An antibody facing this site has to handle two kinds of chemistry at once. The target's helices mix greasy side chains with charged ones, while its tail is mostly polar and ends in a leucine. Covering the hydrophobic parts means displacing water, and any polar group buried along the way needs a new partner.

The target is a sigma factor-like helix-turn-helix DNA-binding protein from Weissella confusa: MVEALSVLPDIERKVILLKYIQVLQWFAVSDRLHLSERRLQQIMHKALNDFGIAYSETLREKPQERL

The starting antibody Fv is: VH: QVQLQESGPGLVKPSETLSLTCTVSGGSVRRRTVQWGWIRQPPGKGLEWIGSIQYGRPANYNPSLKSRVTISVDTSKNQFSLKMNSMTAADTAVYYCARARLVIVDGEYVSAGYTFDYWGQGTLVTVSS VL: QSALTQPPSVSGAPGQRVAISCTGSSANIGPDNDVHWYQQLPRTAPKLLIYGNSQRASGVPDRFSGSQSGTSASLVITGLQPEDEADYFCQSFDDNQDMDVFGTGTKVTVL

Computed backbone of the complex, before any changes:
């Protein structure tokens, strides 16, 4: 999971983390990132596609070791 | 475990180009899930991030140095490198290569950031005539 | 573009508590920007000490703790030991400059 997020562009990762992990509504994500909700939804659409590809690719990698 | 080792000249003349290489062992520079960075420390002073590169993406650079810095990867030698043009005495420092990895902490807030978890020993570069 | 601000030095006797502040701005310390800490023993490379504001790296004693509030972070050392004498640096990411930033560094002296 963290491995797939590591290969995403920073803005895509931030939008995923705020919307799905922190579970913010779009207006709160908009305030945090200073982007319109329409722009955020465009970014999320691309981010979900990129995440699916990254997740499949990183499944073959060994997990990162504990810090 | 990942190990990093800097190599390159310890003495550079003013106006010349610094070229340093970091050799990675116990890991791969092709690993897309980490970043490879250069950080420097003038003697007796603090740390300054120079730039980082993630395989398959353009390098990111400190804006104050960007005009004269290039970071690149050599996958055949499992190395990444630093070139810095137009060196001056102010560039005298210990130069470190380091690996950064993404950390996500789910606490009161969800936070994410890259932390430098492996460092080379550092190499002193002196700029002097 | 700026370094994170740290006091130049702090000191304490063995067994005492010291705290090191790390002050930034909303661009580099806040809910979306965590703070990491590094210990640099004399004549050695920095070593990861605390990551993600408060998580100790492997092998770091629990007398080291970190926290973040507002646009600042803090590293606390309790039960100060002679081997804790080192330089300490905070680090975060600056969203405006798109760069990693380190603190100015704090020398901890054990009296």
């Amino acid at each position: 999971m963290v491995e797939a997020l590591s290969v995403l562009p920073d803005i895509e990762r931030k939008v995923i983390l705020l919307k799905y992990i922190q579970v913010l509504q779009w207006f709160a994500v908009s305030d945090r990132l200073h982007l319109s909700e329409r722009r955020l939804q465009q970014i999320m659409h691309k981010a979900l596609n990129d995440f699916g590809i990254a997740y499949s690719e990183t499944l073959r990698e060994k997990p990162q070791e504990r810090l | 475990q990942v190990q990093l080792q800097e190599s390159g000249p310890g003495l550079v003349k003013p106006s010349e180009t610094l070229s340093l290489t970091c050799t990675v062992s116990g890991g791969s520079v092709r690993r897309r899930t980490v970043q490879w960075g250069w950080i420097r420390q003038p003697p007796g002073k603090g740390l300054e991030w120079i730039g980082s590169i993630q395989y398959g993406r353009p390098a990111n650079y400190n804006p104050s140095l960007k005009s004269r810095v290039t970071i690149s990867v050599d996958t055949s030698k499992n190395q990444f490198s630093l070139k810095m043009n137009s060196m001056t005495a102010a560039d005298t420092a210990v130069y470190y290569c380091a690996r950064a990895r993404l950390v996500i902490v789910d606490g009161e807030y969800v936070s994410a950031g890259y932390t430098f978890d492996y460092w080379g020993q550092g190499t002193l570069v002196t700029v002097s005539s | 573009q700026s370094a994170l601000t740290q006091p130049p030095s702090v000191s304490g006797a063995p067994g005492q508590r010291v705290a090191i502040s790390c002050t930034g701005s909303s661009a580099n310390i806040g809910p979306d920007n965590d703070v990491h800490w590094y210990q640099q023993l004399p004549r050695t490379a920095p070593k990861l000490l605390i990551y993600g504001n408060s998580q100790r790296a492997s092998g770091v004693p629990d007398r080291f703790s970190g926290s973040q509030s507002g646009t600042s972070a803090s590293l606390v050392i309790t039960g100060l030991q002679p081997e804790d004498e080192a330089d300490y640096f905070c680090q975060s990411f600056d969203d405006n400059q798109d760069m990693d930033v380190f603190g100015t560094g704090t020398k901890v002296t054990v009296l």

Every structure and binding effect described here is a model's prediction, and none is an experimental result. Antibody residues are marked HC (heavy chain) or LC (light chain) and numbered sequentially along each chain; unmarked residues belong to the target. Each mutant is built from, and compared with, the best design so far, called the template.

The first mutant combines HC R32Y and HC Y114Q, and is far less likely to bind, by the model. In the template, HC R32 lies against V7 and forms a salt bridge with E57, while HC Y114 hydrogen bonds to the backbone of S6. The substitutions remove a charge from one site and a ring from the other, but the mutant finds no reliable pose to show which matters.

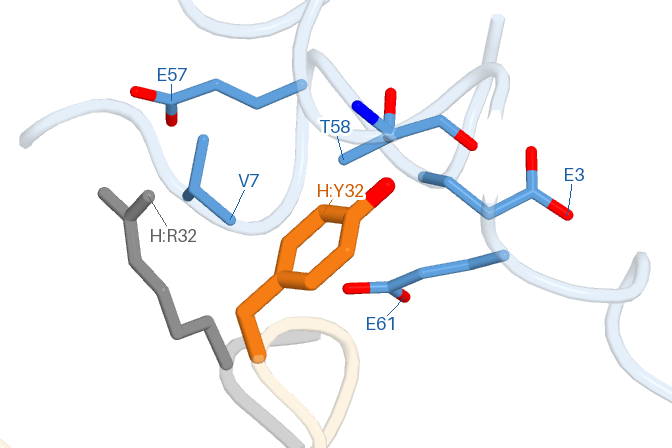
HC R32Y laid onto the template's pose near V7 and E57, with the old side chain gray, the new one orange and target residues blue. These views use one predicted model apiece and draw its polar contacts as dashes; the discussion ignores those that don't recur across predictions.

With HC T33H and LC Y51L, the antibody is expected to be a weaker binder, and its placement becomes uncertain. The small HC T33 sits against E3 and S6 and hydrogen bonds to Q64, so histidine may be too bulky there. Leucine also removes the framework ring that rests on L67.

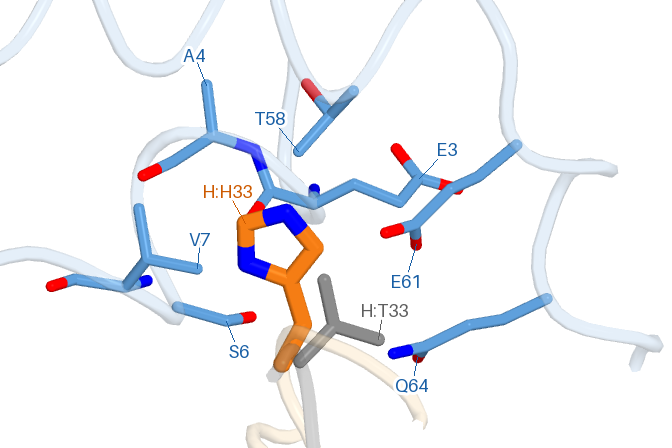
HC T33H laid onto the template's pose among E3, S6 and Q64.

Combining HC N60T, HC Y109F, HC T115V and LC P31E gives a mutant expected to be a stronger binder, and it becomes the template. HC F109 settles against Q22, which the tyrosine only grazed, and LC E31 makes a salt bridge with the target's R32 that proline could not. These gains plausibly outweigh a lost salt bridge between LC D95 and K14. HC position 60 stays off the target, and HC position 115 still just brushes L67.

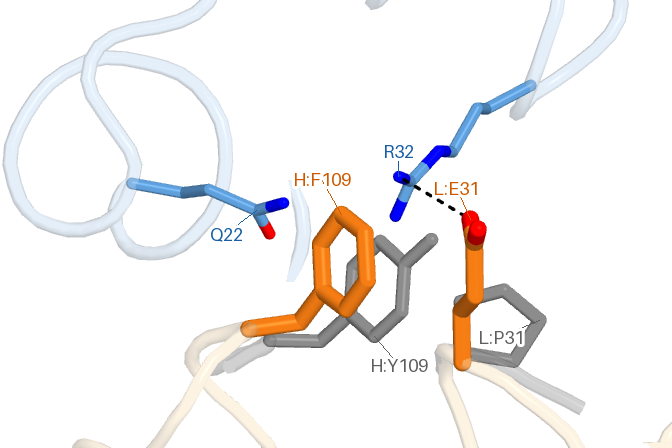
HC Y109F and LC P31E beside the target's Q22 and R32.

HC R101Y with LC Y51W is much less likely to bind, by the model, and yields no dependable pose. HC R101, in CDR-H3, holds the tail by lying against Q64 and L67 and hydrogen bonding to Q64 and the backbone of E65. A rigid tyrosine probably cannot do all that, and tryptophan may crowd L67.

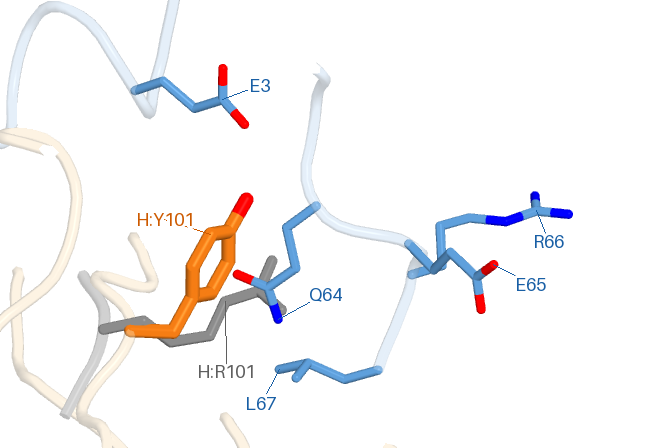
HC R101Y near Q64, E65 and L67.

The pair HC Y114W and HC V115L is more likely to bind, by the model, and is carried forward. Tryptophan trades the hydrogen bond to the S6 backbone for packing against that residue, and leucine reaches L67, as does LC L48. Better surface coverage may make up for the polar contacts that HC R31 and HC T33 lose.

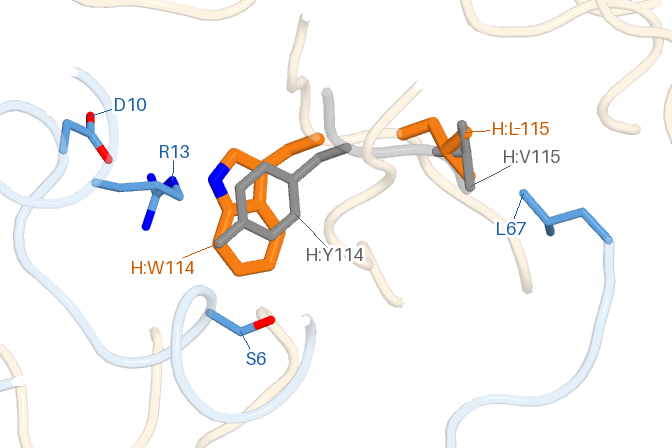
HC Y114W and HC V115L with S6, R13 and L67.

Introducing HC V103Y and HC L115Y makes for a far weaker expected binder. Both original side chains are within reach of L67, yet neither tyrosine keeps a steady hold on the target. HC R101 also lets go of Q64, while HC R31 picks up E3 and R66. The rings may be too large for the space around the tail.

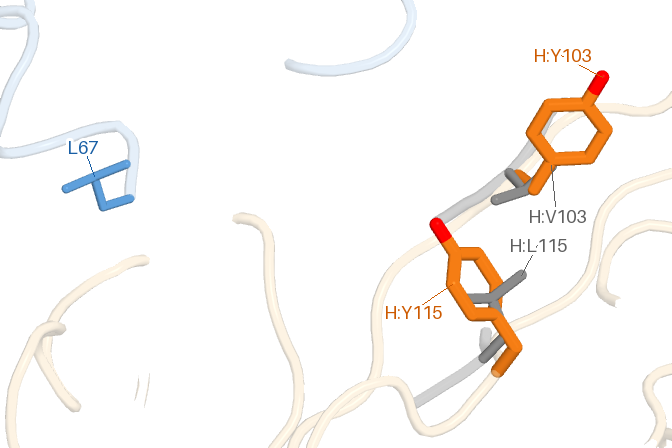
HC L115Y and HC V103Y near L67.

A mutant carrying HC R57I and HC V103L is, by the model, far less likely to bind, and its pose is unresolved. HC R57, in CDR-H2, hydrogen bonds to the V7 backbone and leans on P9. Isoleucine has no side-chain donor, which could explain the drop, although the larger leucine near L67 may contribute.

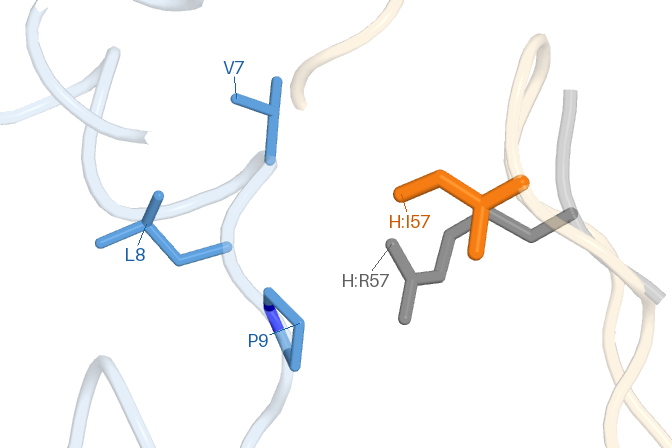
HC R57I beside V7, L8 and P9.

HC V34I, HC D117S and HC Y118P together are expected to give a much weaker binder. The first two positions still skim Q64 and L67, the third loses a faint contact with E65, and HC R31 gains a salt bridge with E61. These contacts do not explain so large a drop; proline may distort the base of CDR-H3.

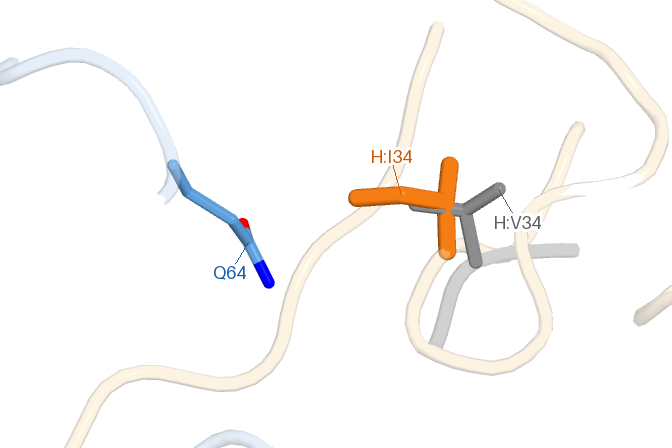
HC V34I next to Q64.

The mutant with HC R32I, HC V110I and LC D95N is about as likely to bind as the template, by the model, so the template stays. The salt bridges to E57 and to K14, which LC D95 had regained, both disappear. In exchange, HC I32 rests on V7 and E57 and makes a backbone hydrogen bond to E61, and HC I110 keeps I21 and Q22 covered while adding a backbone hydrogen bond to Q22. Those charge pairs appear replaceable when other contacts compensate.

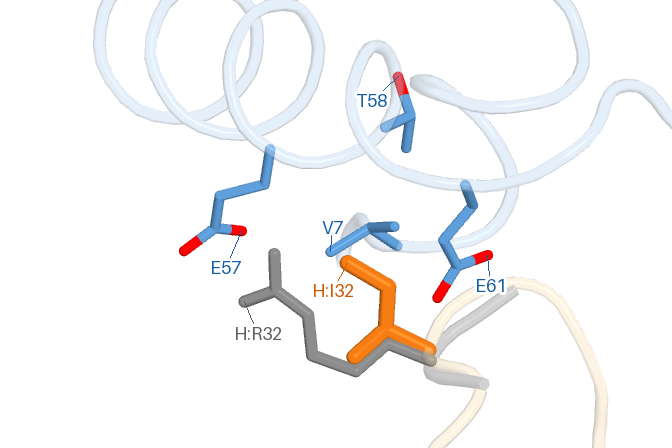
HC R32I among V7, E57, T58 and E61.

HC D106G plus HC L115V is expected to be a stronger binder, and takes over as the template. HC position 106 has no stable target contact either way, and valine retreats from L67. Elsewhere, HC T33 recovers Q64, HC R31 pairs with E61, and the backbone of HC E108 hydrogen bonds to Q22. Glycine may let CDR-H3 settle more comfortably, and close packing by HC position 115 seems dispensable.

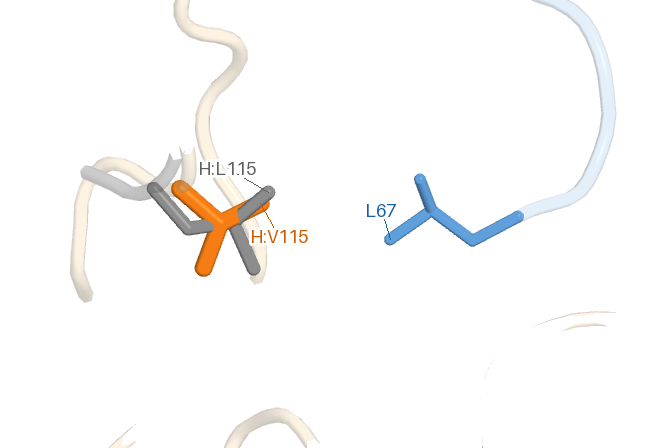
HC L115V near L67.

With HC F109L and LC Y51L, the antibody is far less likely to bind, by the model. The pose shifts: HC position 109 leaves Q22 and the target's R32 for L5, R13, L17 and I21. LC L51 misses L67, and HC R31 and HC T33 lose their bonds to the tail. The two rings may help keep the antibody in register.

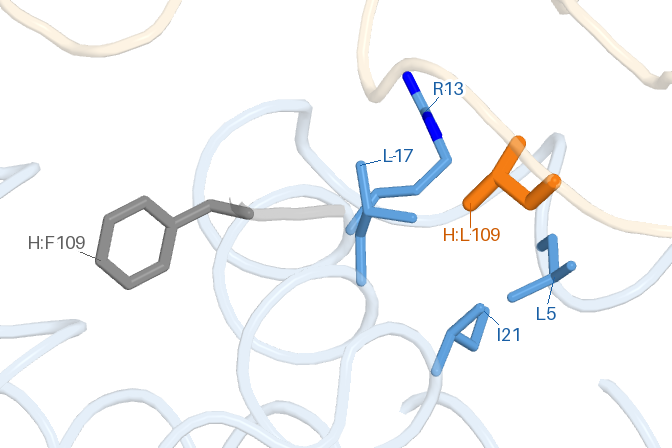
HC F109L with L5, R13, L17 and I21, the old binder laid onto the new pose.

The combination of HC R57H, HC A59P and LC D34P is more likely to bind, by the model, and becomes the template. Histidine gives up P9 but keeps the hydrogen bond to the V7 backbone, suggesting that a donor matters more here than arginine's length. Neither proline contacts the target steadily, though both may stiffen their loops. LC E31 adds a backbone hydrogen bond to the target's R32, while LC L48 leaves L67.

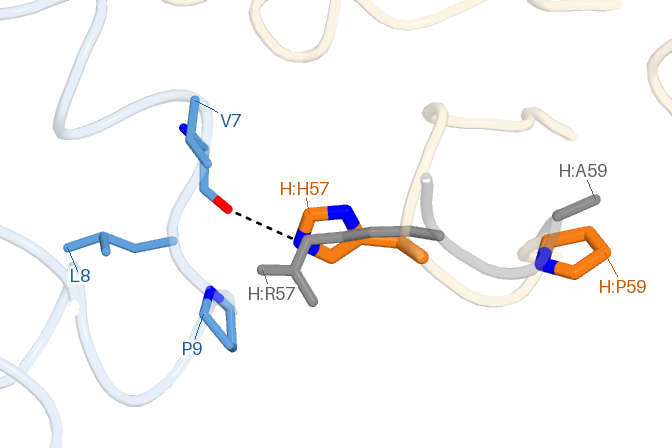
HC R57H and HC A59P near V7, L8 and P9.

HC E108N with HC W114T is expected to be a far weaker binder. The backbone hydrogen bond from HC position 108 to Q22 fades, and threonine no longer reaches S6. HC T33, HC L102 and HC F109 also slip off S6, V2 and L24, respectively, despite new polar contacts with the tail. A large ring at HC position 114 may brace its neighbors.

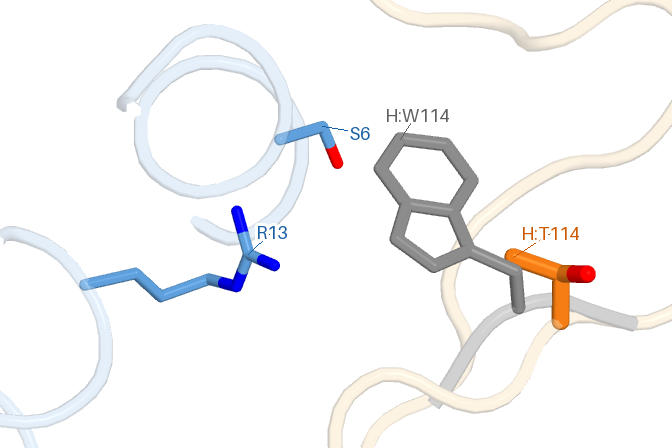
HC W114T beside S6 and R13.

Making HC R31E, HC T33H, HC V34S and LC Y51L together leaves the antibody much less likely to bind, by the model. Glutamate cannot donate arginine's hydrogen bond to the K62 backbone, and histidine keeps E3 but loses S6 and Q64. Serine and leucine fall away from Q64 and L67, and HC R101 releases the tail too. The damage is too widespread to pin on one substitution.

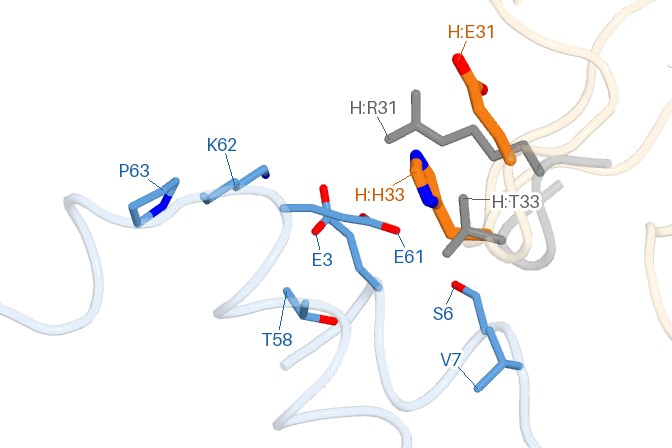
HC T33H and HC R31E with E3, S6 and K62.

A much weaker binder is also expected from HC R101L, HC V103L, HC F109Q and LC A57L. HC L101 only grazes Q64 and R66, with no bond to the E65 backbone. HC Q109 skims Q22 and the target's R32, where phenylalanine covered both along with L18 and L24. The other new leucines gain no grip on L67, so the tail and the helical patch both seem to loosen.

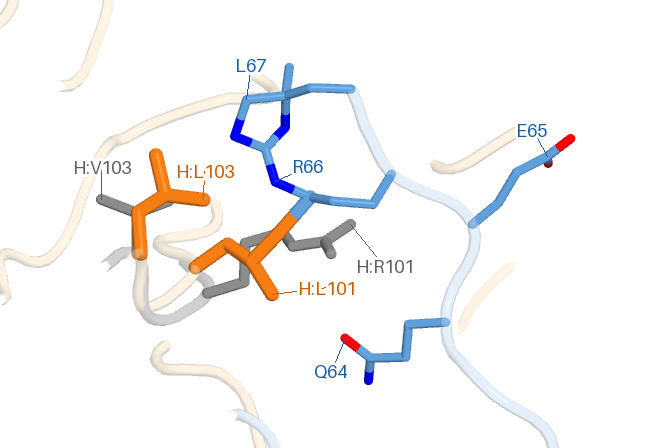
HC R101L and HC V103L beside Q64, E65, R66 and L67.

HC R31A and HC R32K make the antibody less likely to bind, by the model. Lysine preserves both the V7 contact and the E57 salt bridge, whereas alanine loses the hydrogen bond to the K62 backbone. HC Y118 and LC S58 also lose hydrogen bonds to the tail. That pattern points toward HC R31A, though it is not tested alone.

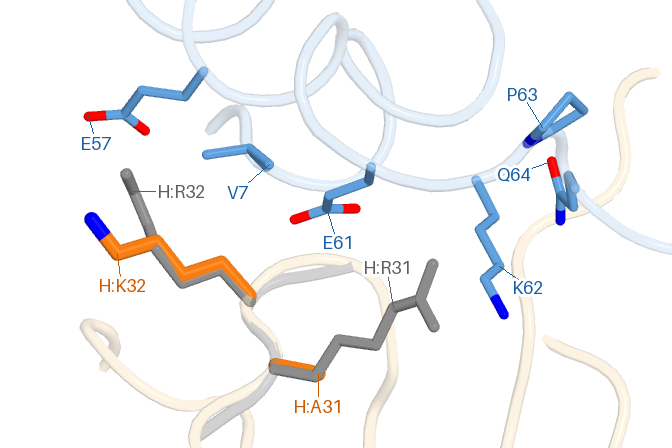
HC R32K and HC R31A near V7, E57 and K62.

The mutant with HC Q54W, HC F109Y and HC Y118N is expected to be a far weaker binder, and the model cannot place it reliably. It alters the side chains that hydrogen bond to the S6 backbone and to E65, and returns a hydroxyl to the ring lying on L18 and L24. The starting design holds a pose with HC Y109, so that substitution is unlikely to be the whole explanation.

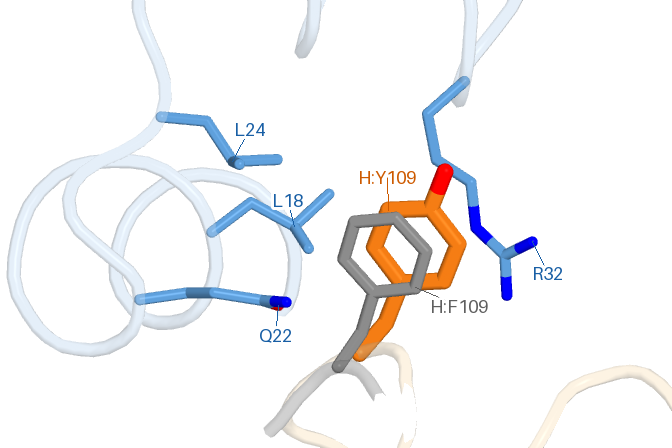
HC F109Y among the target's L18, Q22, L24 and R32.

Pairing HC L102F with HC A112H is far less likely to produce binding, by the model. Leucine nestles among V2, L5, S6 and R13, but phenylalanine keeps only S6 and R13. Histidine presses on L17, while HC V110 loses that residue and HC F109 loses L24. The added bulk probably pushes CDR-H3 out of its seat.

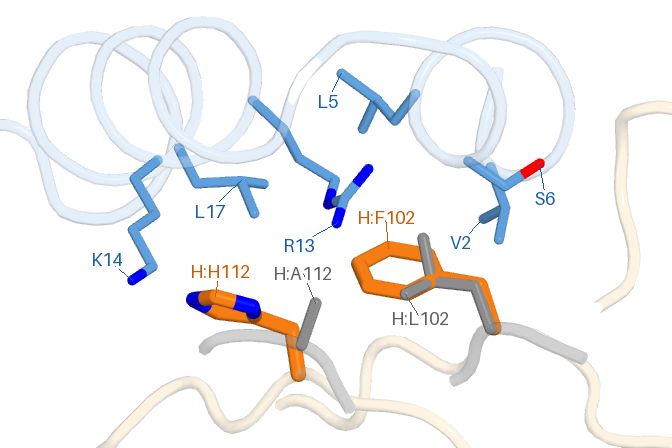
HC L102F and HC A112H with V2, L5, S6, R13 and L17.

The best design overall is the template created by HC R57H, HC A59P and LC D34P. It also carries HC N60T, HC D106G, HC Y109F, HC Y114W, HC T115V and LC P31E. It has a confidently modelled interface and is expected to be a much stronger binder than the start.

Its sequence is: VH: QVQLQESGPGLVKPSETLSLTCTVSGGSVRRRTVQWGWIRQPPGKGLEWIGSIQYGHPPTYNPSLKSRVTISVDTSKNQFSLKMNSMTAADTAVYYCARARLVIVGGEFVSAGWVFDYWGQGTLVTVSS VL: QSALTQPPSVSGAPGQRVAISCTGSSANIGEDNPVHWYQQLPRTAPKLLIYGNSQRASGVPDRFSGSQSGTSASLVITGLQPEDEADYFCQSFDDNQDMDVFGTGTKVTVL

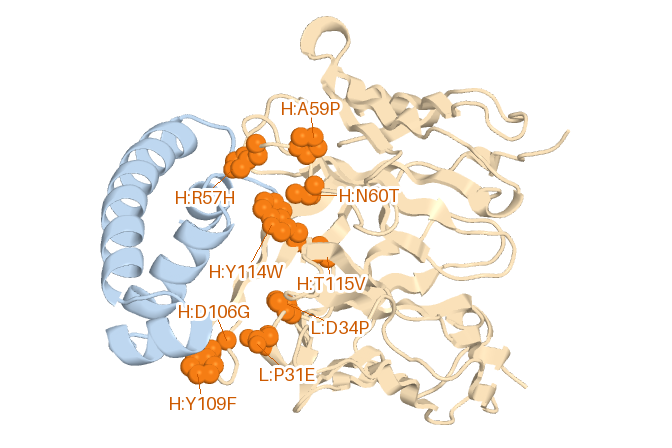
The whole final complex, with the target pale blue, the binder pale orange and side chains that differ from the start as orange spheres.

Because the substitutions come in groups, the lessons for individual positions are inferences. On the helices, the predictions favor a closely fitted, hydrophobic CDR-H3: leucine at HC 102 against V2 and L5, aliphatic side chains at HC 104 and HC 110 around L17, phenylalanine at HC 109 over L18 and L24, and a large ring at HC 114 by S6. Nearby, they favor hydrogen-bond donors at HC 54 and HC 57 for the target's backbone, and an acid at LC 31 opposite the target's R32.

Along the tail, the predictions favor arginines at HC 31 and HC 101, a small threonine at HC 33 for Q64, and tyrosine at LC 51 against L67. The salt bridges to E57 and K14 look more negotiable. The changes to avoid are extra bulk at HC 33, HC 102 or HC 103, tyrosine at HC 115, proline at HC 118, and any substitution that leaves the target's backbone without a partner and offers no packing in return.